Biochemist: The target is an HTH marR-type domain-containing protein from Candidatus Thorarchaeota.

Target sequence: MKVGTLARSAVLVLDRLVSEGPLTPNQLAKKSNLAPRTVAHALSQLRKYRLCKRQANLMDMRMPLYYANLDRLTEFEIDPNQLRFEQRLYFRIV

Starting binder: DEDEDLLAEVADELDEEVPEKALDMLLVVLRALLKLAKKSKRARRRAKRKLRRYLRRNAKYIPRKRARRAMREFERYVDQ

Structure prediction before any mutation:
Amino acid sequence: MKVGTLARSAVLVLDRLVSEGPLTPNQLAKKSNLAPRTVAHALSQLRKYRLCKRQANLMDMRMPLYYANLDRLTEFEIDPNQLRFEQRLYFRIV
Amino acid sequence: DEDEDLLAEVADELDEEVPEKALDMLLVVLRALLKLAKKSKRARRRAKRKLRRYLRRNAKYIPRKRARRAMREFERYVDQ
Repeated sequence: MKVGTLARSAVLVLDRLVSEGPLTPNQLAKKSNLAPRTVAHALSQLRKYRLCKRQANLMDMRMPLYYANLDRLTEFEIDPNQLRFEQRLYFRIV
Repeated sequence: DEDEDLLAEVADELDEEVPEKALDMLLVVLRALLKLAKKSKRARRRAKRKLRRYLRRNAKYIPRKRARRAMREFERYVDQ
């Protein structure tokens, strides 16, 4: 299965989830030094490709926890066409 | 840490031959598989299989010779 374009922020968020997950979006914004809107966008991309999962946060049901989907991390192929058209999305990966 | 030393070594070997974006994602995958490999002997075998499969799927951007070397380095590291 090919994964389309991931923004650099999505790669950074994914890396943080691998290293320190599960995390809330607020924790991701703080730890990755990203704006909350940027984190929300990154998580939306990661969810689209099933690279992360969401679970209930019993401490705050309004702020779900996210974690990396380790089974899916090795199932994608980088899209070569997206690598050539990354002017708007600085770092594109599968 | 020793994990980061392995990742740095792989990055140095591939930096000139692999597009930056493909290398960045490979390093995320490697970090995740190192974490998996530490859980059990079964998880270690699974991590090796997953890395081999990932490298095959992305052979267009990760030269075959370098992928084999990275695979051997990974296996040696996790088997210690």

Structural biologist: All structures and binding effects discussed here are inferred by computation, not measured.

Biochemist: What does K21F/L33V do to the starting binder?

Structural biologist: It is predicted to strengthen binding greatly and becomes the parent, the design carried forward. In binder helix 2, K21 lies against target L83 and E86, whereas F21 reaches target L6, V11, I78 and Q82, keeping E86. The ring plausibly suits this largely hydrophobic patch. Binder V33 also eases away from target T74, so the credit is uncertain.

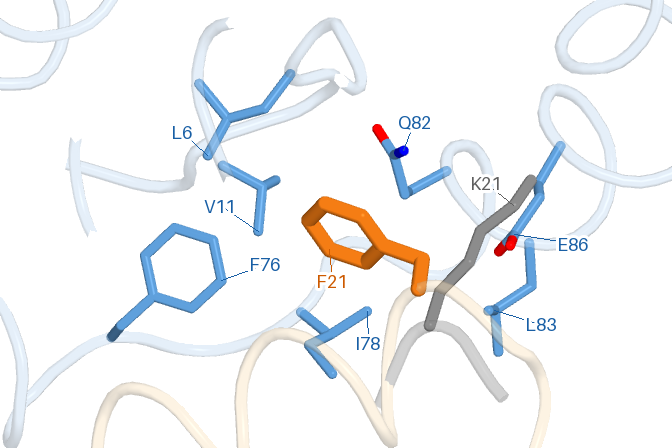
K21F near target L6, V11 and I78, with the old side chain gray, the new one orange and target residues blue. Here and below, any dashes link polar atoms that lie close in one sampled model; some don't hold up in repeat predictions, and the text doesn't count them.

Biochemist: What about V28Y/R31K/Y61V?

Structural biologist: Predicted affinity is far lower, and no reliable bound arrangement emerges. In the parent, V28 sits against target L14, D15 and L73, R31 pairs with target D15, and Y61 meets target I78 and L83. Tyrosine may be too bulky at 28, but that is conjecture.

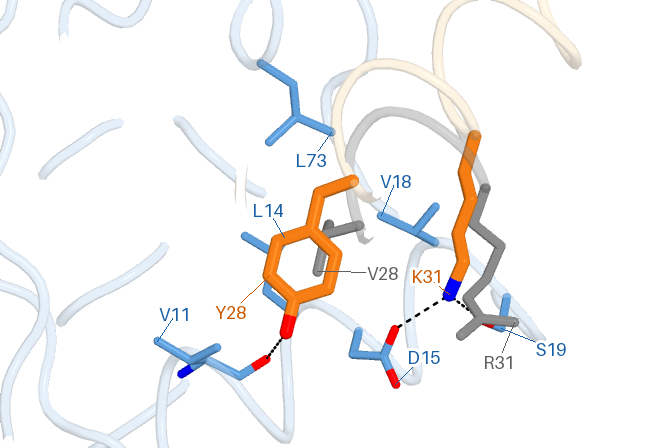
V28Y/R31K beside target L14, D15, V18 and L73.

Biochemist: How does P19R/L36Y/K50E fare?

Structural biologist: The calculation disfavors it. Binder positions 19 and 36 lose their hydrophobic contacts with target L83 and L70, respectively. Binder E50 hydrogen-bonds to target T74, but the charge reversal removes a salt bridge to target D71. Any of these losses could matter.

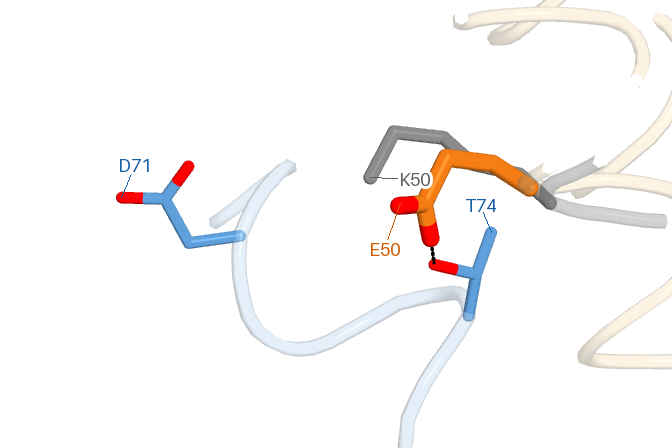
K50E with target D71 and T74.

Biochemist: And R57H/N58M/Y61M?

Structural biologist: This variant is a much poorer predicted binder. The parent's N58 hydrogen-bonds to the target backbone at F76 and I78, which methionine's side chain cannot replicate. Binder position 57 switches its backbone bond from target E75 to I78, and position 61 trades target I78 for P80, suggesting that this stretch slips along the surface.

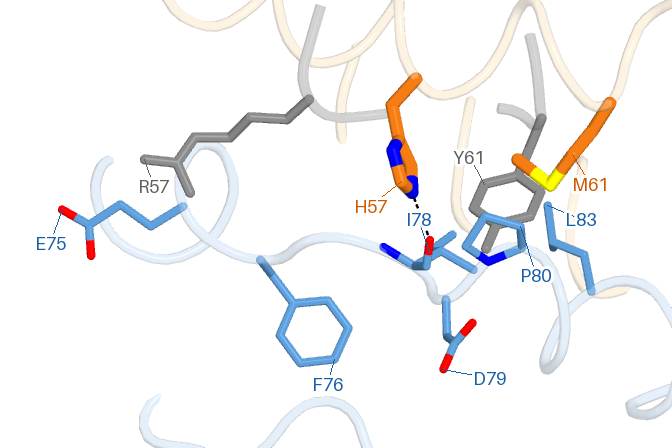
R57H/Y61M near target E75, I78, P80 and L83.

Biochemist: What happens with E20P/R66L/A70T?

Structural biologist: The predicted effect is positive, making this the parent. Binder E20 gives up a salt bridge to target R8, P20 only grazes target E86, and binder positions 66 and 70 have no lasting target contact before or after. The contacts don't explain the gain, though proline may suit the start of helix 2.

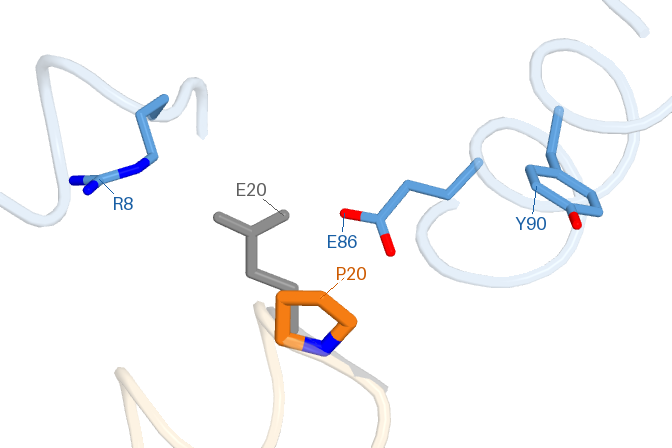
E20P with target R8, E86 and Y90.

Biochemist: What does D24G/A32N give?

Structural biologist: It is strongly disfavored, and the complex cannot be modelled with confidence. The parent's D24 brushes target V11, and its A32 rests on target L70. Glycine might destabilize the helix, while asparagine might fit poorly against a nonpolar surface.

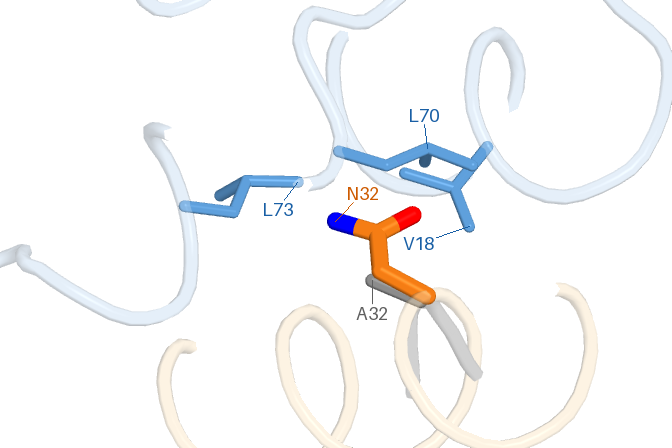
A32N overlaid on the parent's pose, near target V18, L70 and L73.

Biochemist: How about L36Q/N58Q?

Structural biologist: It is predicted to weaken binding greatly. Binder Q36 keeps target L70 and adds a hydrogen bond to D71; binder Q58 retains the backbone bonds but stops packing against target I78. Meanwhile, binder F21 leaves target L6, V11 and F76, so local bonds may survive at the expense of the wider fit.

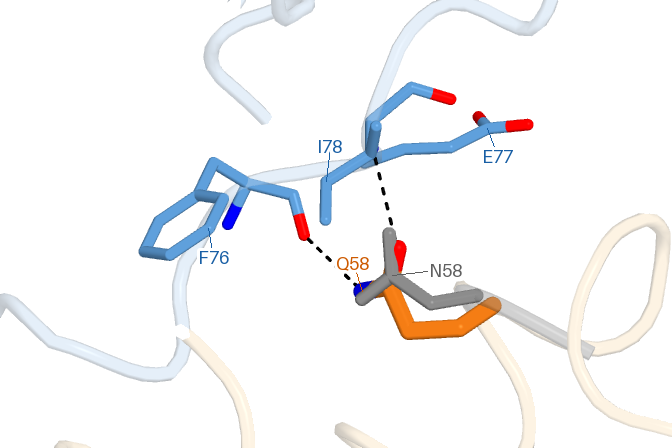
N58Q alongside target F76, E77 and I78.

Biochemist: And E17D/Y61V?

Structural biologist: Predicted affinity is higher, and both mutations carry forward. Binder position 17 still has no stable partner, and V61 covers target I78, P80 and L83 as tyrosine does. Elsewhere, binder D24 gains a salt bridge to target R92, and binder K60 meets target P80, which may explain the benefit. Y61V is evidently tolerable here, shifting suspicion in V28Y/R31K/Y61V toward its companions.

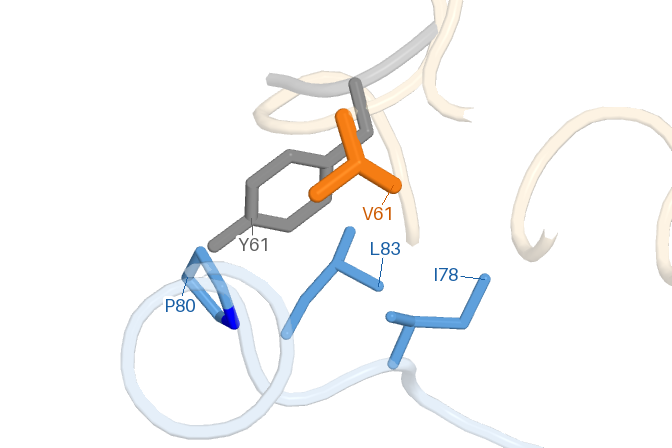
Y61V with target I78, P80 and L83.

Biochemist: What comes of D24L/V29M/Y54F?

Structural biologist: The predicted effect is strongly negative. Binder D24 pairs with target R92 and hydrogen-bonds to target Y90 and the I93 backbone; leucine exchanges this polar network for contact with target V11, probably a costly trade. Binder M29 spreads from target L73 onto L70 and T74, while binder F54 only skims target T74 and its neighbors.

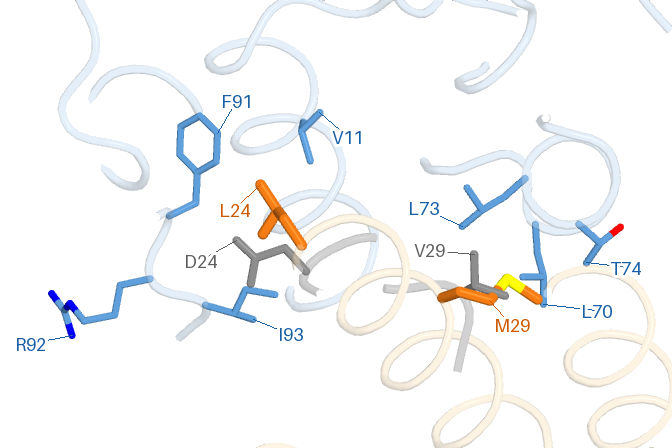
D24L/V29M near target V11, L73, R92 and I93.

Biochemist: What about A11L/Y54F?

Structural biologist: It is a poorer predicted binder. Binder position 11 stays marginal, grazing target I93 instead of R92. Binder F54 keeps target T74 and adds F76, but binder P20 and L23 lose target R92, and binder F21 loses target Y90. Those losses may be responsible, though neither mutation is isolated.

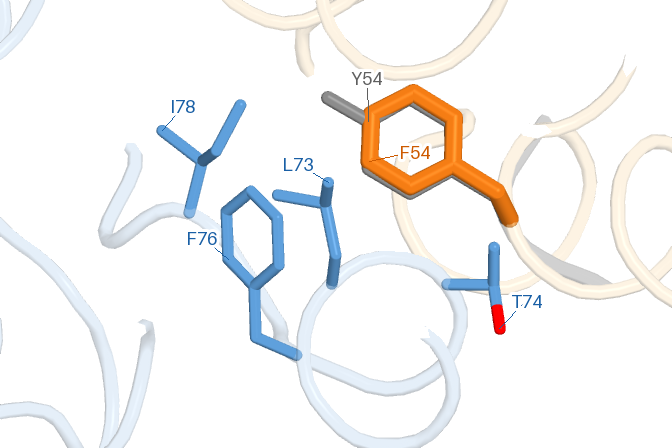
Y54F beside target L73, T74 and F76.

Biochemist: How does A32H/V61Y compare?

Structural biologist: Predicted affinity is much lower. Binder A32 lightly touches target V18, L70 and L73; histidine presses against the two leucines. Binder Y61 keeps valine's partners, but the same contacts with target Y90 and R92 disappear. Added bulk at either site may displace the binder.

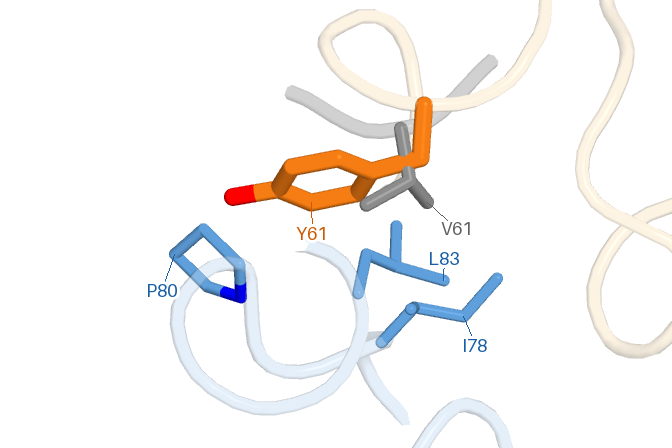
V61Y against target I78, P80 and L83.

Biochemist: And L27Y/V29F?

Structural biologist: The calculation strongly disfavors it. Binder position 27 loses its faint contact with target R92, and F29 extends beyond target L73 to L70 and T74. Packing at target Y90 and R92 again suffers. As with methionine, a larger residue at binder position 29 may wedge the helix out of place.

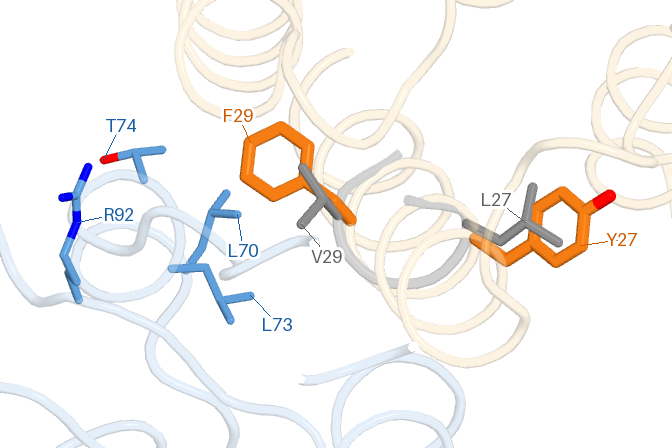
L27Y/V29F with target L70, L73, T74 and R92.

Biochemist: What does V10I/E73R do?

Structural biologist: It is a better predicted binder and becomes the parent. Neither position holds a target contact before or after. Binder D15 gains a salt bridge to target R92, and binder K50 reaches target L70, although binder R31 loses its hydrogen bond to target S19. The benefit is presumably indirect.

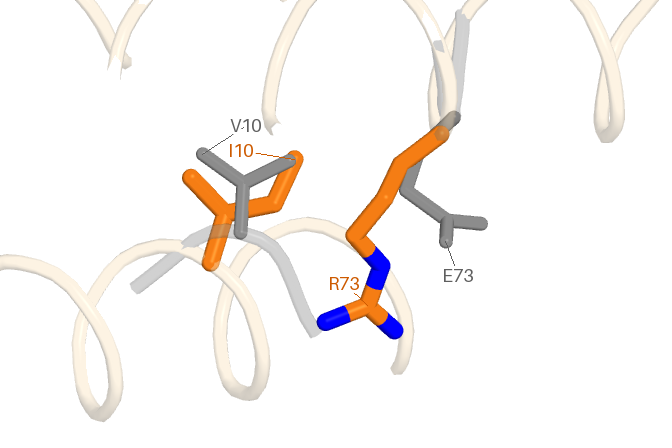
V10I/E73R, with no target residue close enough to draw.

Biochemist: How about P20E/D24R/M25F?

Structural biologist: It is predicted to weaken binding. Binder position 20 swaps packing against target Q87, Y90 and R92 for a salt bridge to target R8. Binder R24 abandons aspartate's polar network and approaches that same arginine, probably causing repulsion. Binder F25 extends beyond target L14 and F76 to L73, I78 and L89, apparently without compensating.

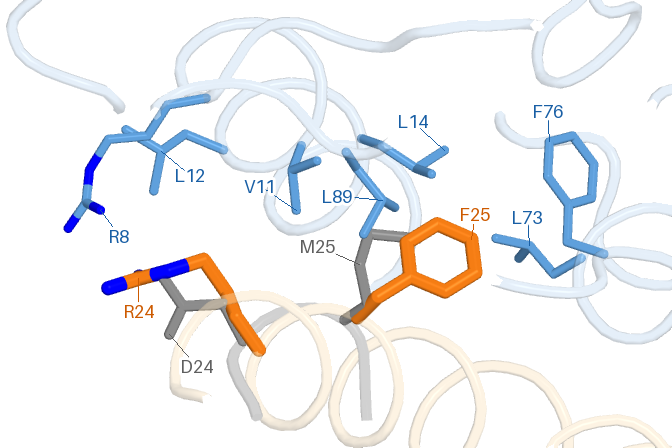
D24R/M25F near target R8, V11, L14 and F76.

Biochemist: What happens with F21V/L36F?

Structural biologist: Predicted affinity is far lower. Binder F21 nestles among target G4, T5, L6, V11, I78, L83 and Y90; valine, perhaps too small for that pocket, lies against target Q87, R88 and L89 instead. Binder position 36 also loses target L70, as it does with tyrosine.

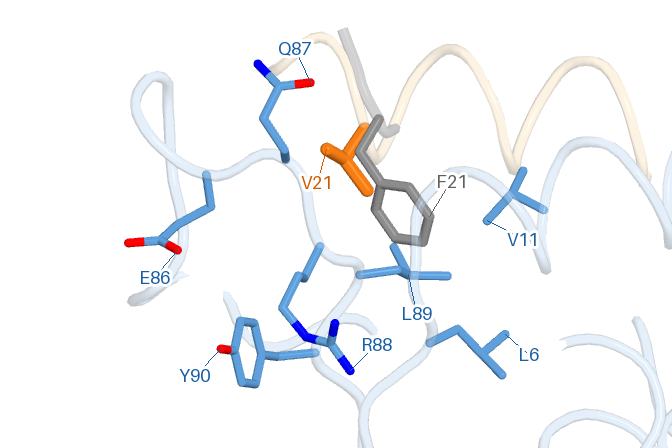
F21V with target L6, V11, Q87, L89 and Y90.

Biochemist: And L27D/R31K?

Structural biologist: The predicted effect is strongly negative. Binder L27 grazes target R92, whereas D27 sits near target D15, where like charges probably repel. Binder K31 preserves the salt bridge to target D15 but lacks arginine's packing against target V18. Both variants containing R31K fare poorly, though neither isolates it.

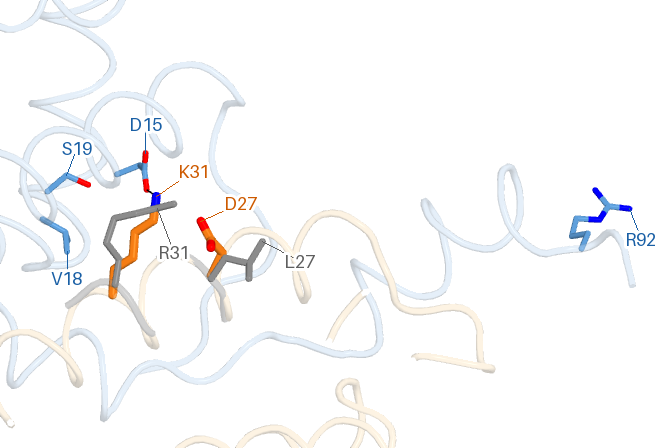
L27D/R31K beside target D15, V18 and R92.

Biochemist: Which design comes out best overall?

Structural biologist: The one combining V10I/E17D/E20P/K21F/L33V/Y61V/R66L/A70T/E73R. It is a far better predicted binder than the start, with a confidently modelled interface.

Its sequence: DEDEDLLAEIADELDEDVPPFALDMLLVVLRAVLKLAKKSKRARRRAKRKLRRYLRRNAKVIPRKLARRTMRRFERYVDQ

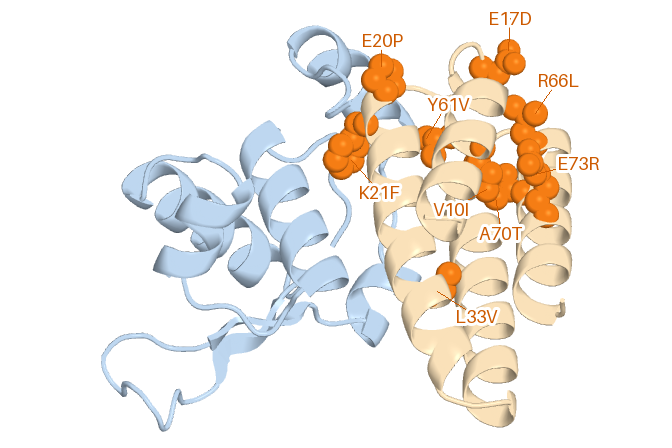
The final complex, with the target pale blue, the binder pale orange and side chains that differ from the start as orange spheres.

Biochemist: What does this target want from a binder?

Structural biologist: Because the mutations come in groups, individual preferences are inferences. The predictions favor a hydrophobic face on binder helix 2: phenylalanine at 21 for the pocket around target L6, V11 and I78, M25 and V28 against target L14, compact residues at 29 and 32, and leucine at 36 against target L70.

Around that face, they favor binder P20 and D24 engaging target Y90 and R92, with binder R31 and K50 complementing target D15 and D71. Further along, they favor binder Y54 against target T74 and F76, binder R57 and N58 hydrogen-bonding to the target backbone, and a small hydrophobic residue at 61.

They disfavor variants with bulk at binder positions 28, 29 or 32, aromatic rings at 36, acids facing target D15 or D71, or replacements for binder F21, D24 or N58. Extra local contact seems a poor bargain when it loosens the hold on target Y90 and R92.